# Reshaping a nanobody against a winged helix protein

The target is a bacterial winged helix DNA-binding domain-containing protein, possibly a single domain of it.

Target sequence: MATFDHKEINDVIHGRVRLAIMSFLASHSGADDEGGINFTHLKKSINVSDGNLSTHMRKLEEAGYLQVTKQFKGKRPQTLCQLTEEGMSAFKAYLAHLESLLPPR

The binder is a nanobody of 119 residues, and both chains are numbered sequentially.

Starting sequence: EVQLVESGGGLVQPGRSLTLSCAASGFTFDISFDGWYRQAPGKQRELVAAILLSYTKYADSVKGRFTISRDNAKNSIYLQMNSLRPEDTALYYCARLNIRDSGDRDAYWGQGTQVTVSS

The two are predicted to dock like this:
Amino acid sequence: MATFDHKEINDVIHGRVRLAIMSFLASHSGADDEGGINFTHLKKSINVSDGNLSTHMRKLEEAGYLQVTKQFKGKRPQTLCQLTEEGMSAFKAYLAHLESLLPPR
Amino acid sequence: EVQLVESGGGLVQPGRSLTLSCAASGFTFDISFDGWYRQAPGKQRELVAAILLSYTKYADSVKGRFTISRDNAKNSIYLQMNSLRPEDTALYYCARLNIRDSGDRDAYWGQGTQVTVSS
Repeated sequence: MATFDHKEINDVIHGRVRLAIMSFLASHSGADDEGGINFTHLKKSINVSDGNLSTHMRKLEEAGYLQVTKQFKGKRPQTLCQLTEEGMSAFKAYLAHLESLLPPR
Repeated sequence: EVQLVESGGGLVQPGRSLTLSCAASGFTFDISFDGWYRQAPGKQRELVAAILLSYTKYADSVKGRFTISRDNAKNSIYLQMNSLRPEDTALYYCARLNIRDSGDRDAYWGQGTQVTVSS
């Protein structure tokens, strides 16, 4: 396996809100519906405003790390999201990079 | 001054539980990657559990038995160790990596607390 270069931090993930989104979705085993976690659930769990969440979700989606599904549950519109395989891989690489920054004791 | 101080180690019988605590002091609160590592005599240090915000990670050997958690109000990291086995015997360390938007990072280790699992 290639050794991670500690100069190569992932700037898409390394933001406060985007890191919170990634860490929540990577850790959460349940789903609100097919397609993942709904917007309201995610917003409440990471404690951000609607606009702030939408902006950062879009950035993660544009990077290919987040899949966003818009659908109806009955007659109610809902937005769902989940990490893509690329997103999960990038998050795990981000964690491995952080681990590599811990000096030997 | 910045410090990490572990406590809660001791001698316990197999199958029992212990809770380790790591008190962090002197830190300006921020996002951190926190972990528990362990080292048995003659062995390399290994990651036991790590936590970053809501994400947790465990070594395969402790999954289902150990739980890492963090209390931001007390600036403390915990390791709940259930169903302890003799092979869990080791010196346990907490570690913290502060994460900053600038990319700057500071890493710290505690002094360690001994856990001994023996009949």

The site spans two helical stretches of the target, Arg16 to Ser27 and Phe91 to Leu101, with Ile9, His14 and the Leu102 to Arg105 tail in loops. It is rich in leucine, with charges at Arg16, Glu99 and Arg105. Nothing here is measured: structures and outcomes alike are computed predictions.

## Trial 1: S54E

Taken alone, S54E is predicted to bind about as tightly as the starting design, which remains the incumbent. Ser54 in CDR2 hydrogen-bonds to the target's Phe24 backbone and Ser27, whereas glutamate only grazes them. Those bonds seem dispensable.

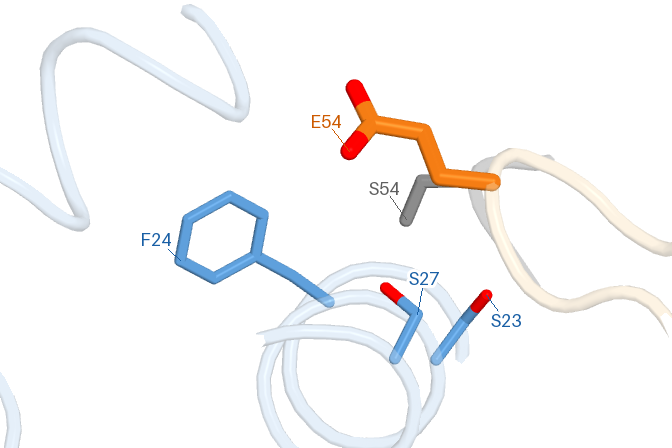
S54E beside target Ser23, Phe24 and Ser27, with the old side chain gray, the new one orange and target residues blue. These views use one predicted model apiece and draw its polar contacts as dashes; the text counts only contacts that most of the models share.

## Trial 2: Y55I and I99Q

Once Y55I and I99Q are introduced, predicted binding becomes far weaker. Tyr55 in CDR2 spans both target helices, touching Ser23, Ala26, Ser27, Phe91 and Leu95, while Ile99 in CDR3 rests on target Leu98. The variant cannot be placed reliably, and either swap could be responsible.

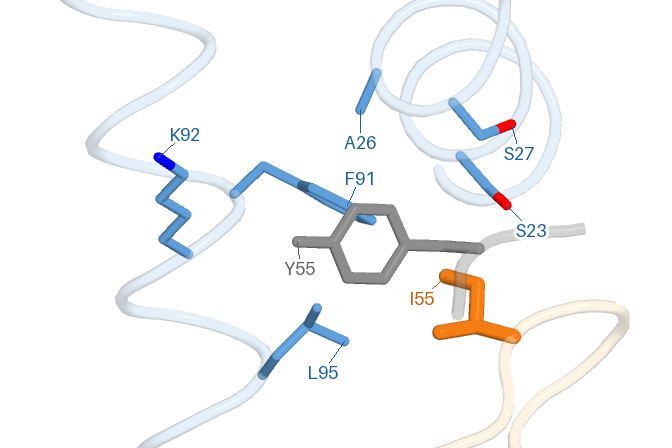
Y55I with target Ser23, Ala26, Ser27, Phe91 and Leu95.

## Trial 3: I31V and Y55D

For I31V with Y55D, the computed verdict is strongly unfavorable. Valine shortens the CDR1 side chain that meets target Arg16, and aspartate replaces the binder's Tyr55 ring. A charge beside target Phe91 and Leu95 is plausibly costly, but there is no trustworthy pose to confirm it.

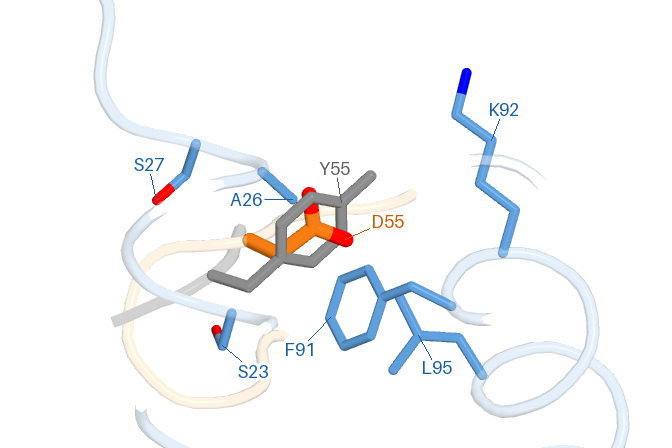
Y55D with target Ser23, Ser27, Phe91 and Leu95.

## Trial 4: S54F and Y55R

In modelled binding, S54F with Y55R is far inferior to the incumbent. CDR2 trades its hydrogen-bonding serine for a bulky ring and its bridging tyrosine for a flexible cation. Again no dependable pose emerges. Losing Tyr55 is the common thread, though each time another swap accompanies it.

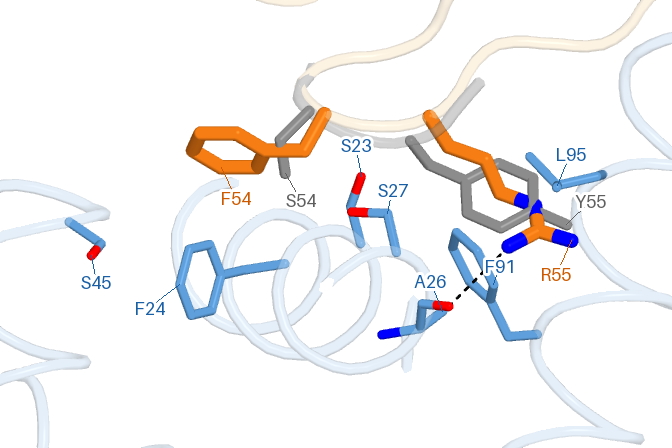
S54F and Y55R with target Phe24, Ser27, Phe91 and Leu95.

## Trial 5: R105L and A107P

Taken together, R105L and A107P are predicted to bind more tightly, and both carry forward. In CDR3, Arg105 lies against target Leu101; leucine instead meets target His14 and Leu98. Proline only brushes target Leu102 and Pro103, where alanine sat snugly.

Nearby, binder Asp101 gains a salt bridge to target Arg16, and the binder's Gly103 backbone bonds to target His14. The loop probably settles better on this largely nonpolar surface, but the credit cannot be divided.

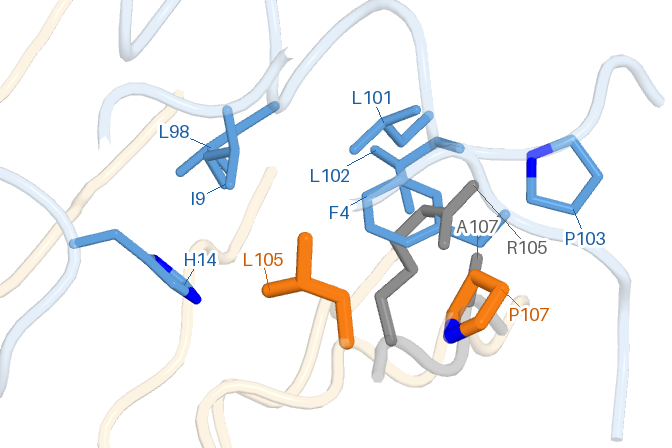
R105L and A107P with target His14, Leu98, Leu101, Leu102 and Pro103.

## Trial 6: F29Y and A95R

With F29Y and A95R, predicted binding is neither tighter nor weaker, so the incumbent stays. Either ring at CDR1 position 29 merely skims target Arg16. Arginine at CDR3 position 95 keeps alanine's contact with target Leu102 and adds a salt bridge to target Glu99. The cost of stripping water from the charges may cancel the gain.

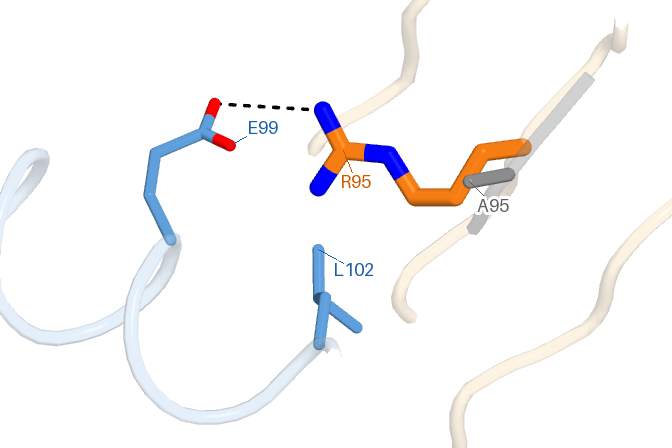
A95R with target Glu99 and Leu102.

## Trial 7: D104F and Y108K

Looking at D104F with Y108K, the computed verdict is neutral, and neither is kept. Asp104 in CDR3 has no stable partner, while phenylalanine reaches target Ile9, His14, Leu98 and Leu101. Lysine gives up binder Tyr108's faint touch on target Leu102. The new packing may be offset by losing the salt bridge to target Arg16 and binder Leu105's contact with target Leu98.

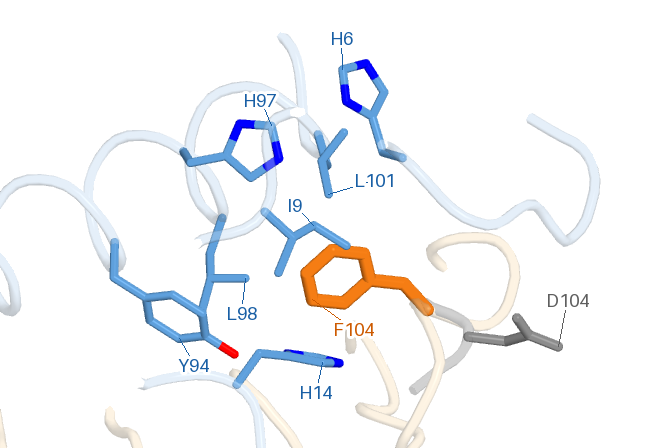
D104F with target Ile9, His14, Leu98 and Leu101.

## Trial 8: F29W and Y55M

In predicted binding, F29W with Y55M falls below the incumbent. Tryptophan loses position 29's slight contact with target Arg16. Methionine keeps tyrosine's contacts with target Ala26, Ser27 and Phe91 but misses Leu95, which binder Phe33 also releases. Uncovering that leucine may explain the decline.

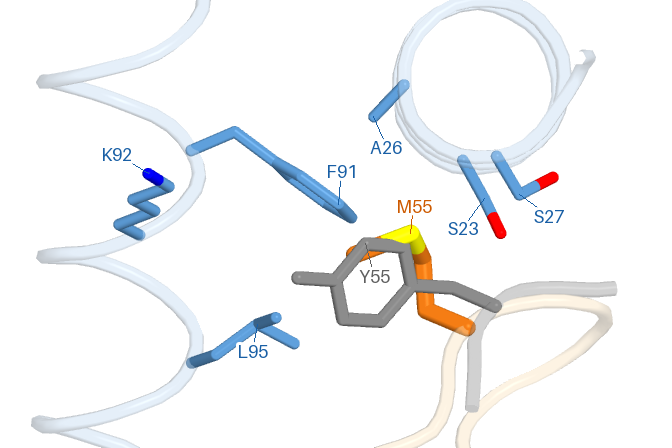
Y55M with target Ala26, Ser27, Phe91 and Leu95.

## Trial 9: L53I and Y55W

The variant with L53I and Y55W is expected to bind less tightly than the incumbent. Isoleucine in CDR2 preserves leucine's contacts with target Leu19, Ala20 and Ser23. Tryptophan holds target Phe91 and Leu95 but lets go of Ser23, Ala26 and Ser27, suggesting that the larger ring fits poorly across the helices.

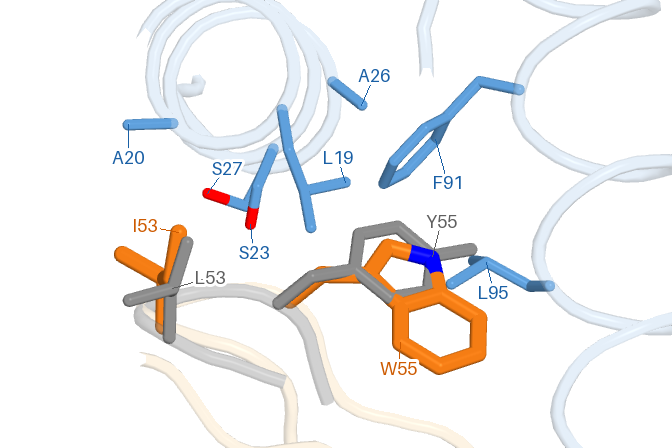
L53I and Y55W with target Leu19, Ser23, Phe91 and Leu95.

## Trial 10: D104S and L105F

Once D104S and L105F are introduced, modelled binding hardly moves, and the incumbent stands. Serine grazes target Phe4, where aspartate had no partner. Phenylalanine adds target Ile9 and Leu101 to leucine's His14 and Leu98, but binder Gly103 loses its hydrogen bond to target His14, perhaps an even trade.

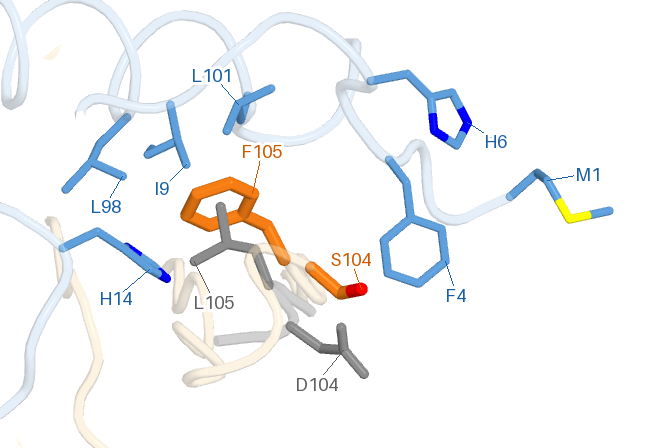
D104S and L105F with target Phe4, Ile9, His14, Leu98 and Leu101.

## Trial 11: Y55Q and Y108F

For Y55Q with Y108F, the predicted verdict is neutral, and neither carries forward. Phenylalanine drops position 108's marginal contact with target Leu102. Glutamine leaves target Ala26 and Ser27 but retains Phe91 and Leu95 and hydrogen-bonds to the Ser23 backbone. Like tyrosine, it ties both hydrophobic residues to the other helix, which methionine and tryptophan do not, and this may be why it is tolerated.

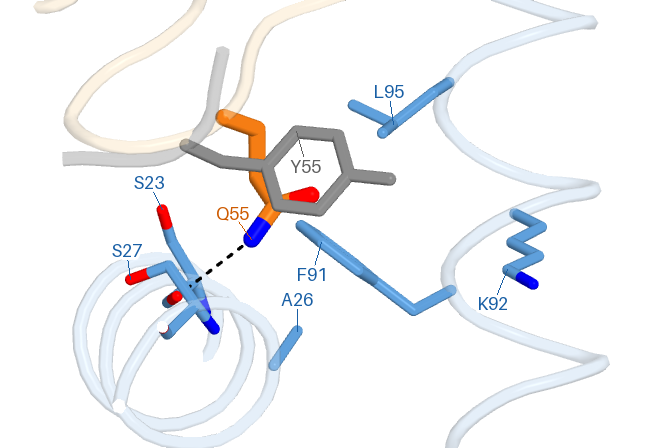
Y55Q with target Ser23, Phe91 and Leu95.

## Trial 12: K57R and I99S

In computed binding, K57R with I99S is inferior to the incumbent. Arginine in CDR2 preserves lysine's salt bridge to target Glu99. Binder Ile99 lightly touches target His14, Leu19, Tyr94 and Leu98, while serine grazes only His14. CDR3 also loses its salt bridge to target Arg16 and its Leu105 contact with target Leu98, so isoleucine may brace the loop.

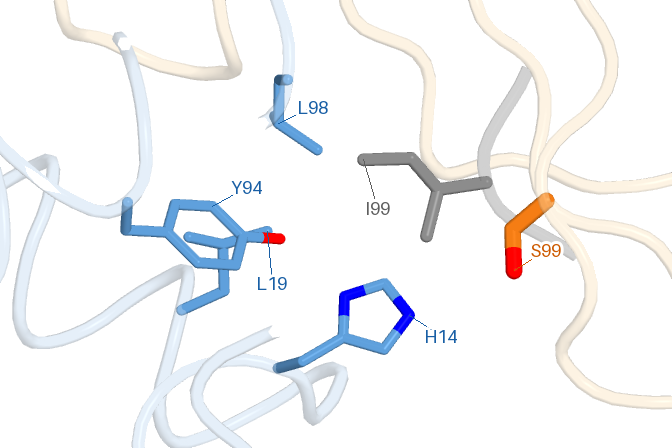
I99S with target His14, Leu19, Tyr94 and Leu98.

## Trial 13: L97I

Taken alone, L97I is predicted to match the incumbent and is not kept. Leu97 in CDR3 sits on target Leu98, and isoleucine extends to Leu101 and Leu102. Meanwhile CDR2 reshuffles its contacts around target Ser23, with no evident net benefit.

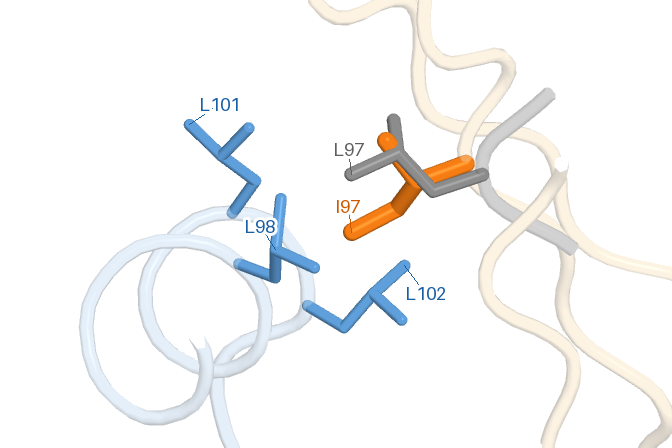
L97I with target Leu98, Leu101 and Leu102.

## Trial 14: D30G and S54P

Once D30G and S54P are introduced, the nanobody becomes a tighter predicted binder and the new incumbent. Glycine in CDR1 gives up aspartate's glancing contact with target Arg16. Where binder Ser54 hydrogen-bonds to target Ser23 and Ser27, proline nestles against Ser23, Phe24 and Ser27. Binder Leu53 exchanges its packing for a backbone hydrogen bond to target Ser23.

Proline may stiffen CDR2 while offering a nonpolar face to the helix, though glycine's flexibility could contribute too.

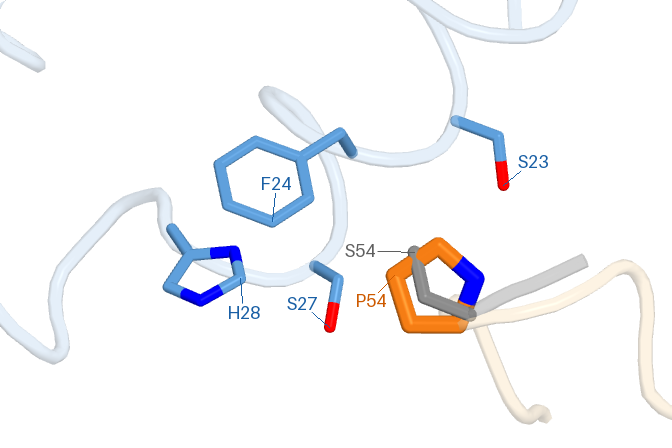
S54P with target Ser23, Phe24, Ser27 and His28.

## Trial 15: L105I

Looking at L105I, the computed verdict is favorable, and the swap is kept. Isoleucine retains leucine's contacts with target His14 and Leu98 and adds Leu101, while binder Pro107 settles onto target Leu102. Some packing is lost elsewhere, including binder Leu52 on target Leu95. Phenylalanine also reached target Leu101, without benefit in an earlier incumbent, so compact shape probably matters more than reach.

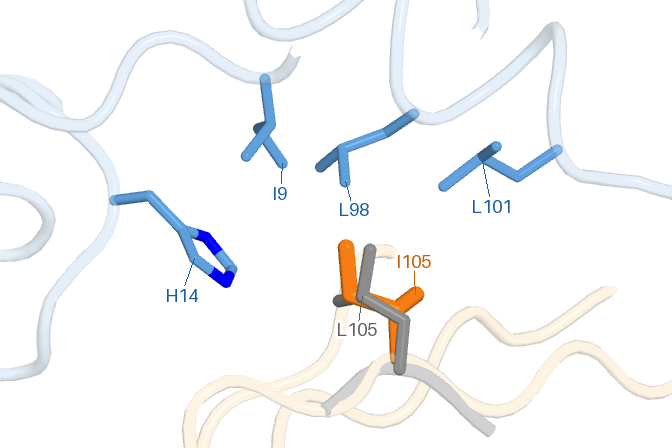
L105I with target Ile9, His14, Leu98 and Leu101.

## Trial 16: L97I

In predicted binding, L97I is on par with the updated incumbent, so leucine stays. Binder Leu97 now touches target Leu98, Leu101 and Leu102, and isoleucine drops Leu101. The position appears indifferent between these isomers.

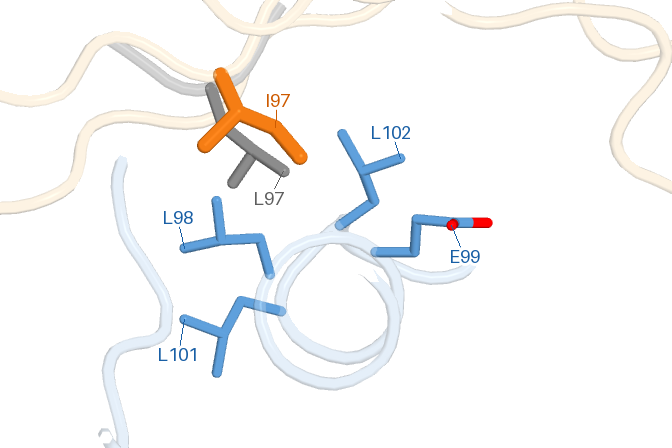
L97I with target Leu98, Glu99, Leu101 and Leu102.

## The best design

The best design comes from trial 15. It carries D30G, S54P, R105I and A107P relative to the start and is predicted to bind far better, in a confidently modelled pose.

Final sequence: EVQLVESGGGLVQPGRSLTLSCAASGFTFGISFDGWYRQAPGKQRELVAAILLPYTKYADSVKGRFTISRDNAKNSIYLQMNSLRPEDTALYYCARLNIRDSGDIDPYWGQGTQVTVSS

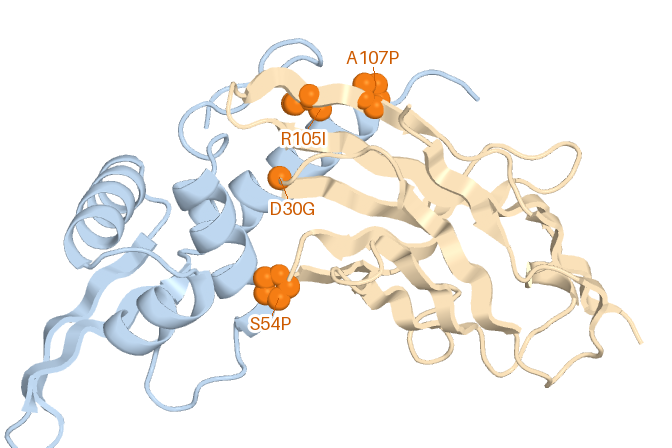
The final complex, with the target pale blue, the binder pale orange and side chains that differ from the start as orange spheres.

## What this target wants

The predictions favor nonpolar cover for the target's leucines. Binder Phe33 covers target Leu95 and Leu98, while binder Tyr37, Ala95, Leu97, Ile105 and Pro107 line target Leu98 through Pro103. Isoleucine is the preferred residue tried at binder position 105. On the other helix, binder Ile31 and Leu52 meet target Leu19, and binder Pro54, introduced alongside Gly30, fits against target Ser23, Phe24 and Ser27.

Binder position 55 favors an uncharged side chain linking that helix to target Phe91 and Leu95: tyrosine, or apparently glutamine. Polar anchors complete the modelled interface, with binder Lys57 pairing with target Glu99, the binder's Gly103 backbone holding target His14, and framework Trp109 to Gln111 hydrogen-bonding to the target's tail.

The predictions disfavor isoleucine or a charge at binder position 55 and, less severely, methionine or tryptophan there or serine at 99, although all these come from paired swaps. Extra aromatic packing or a new salt bridge brings no predicted gain in these trials, where existing contacts are lost in exchange.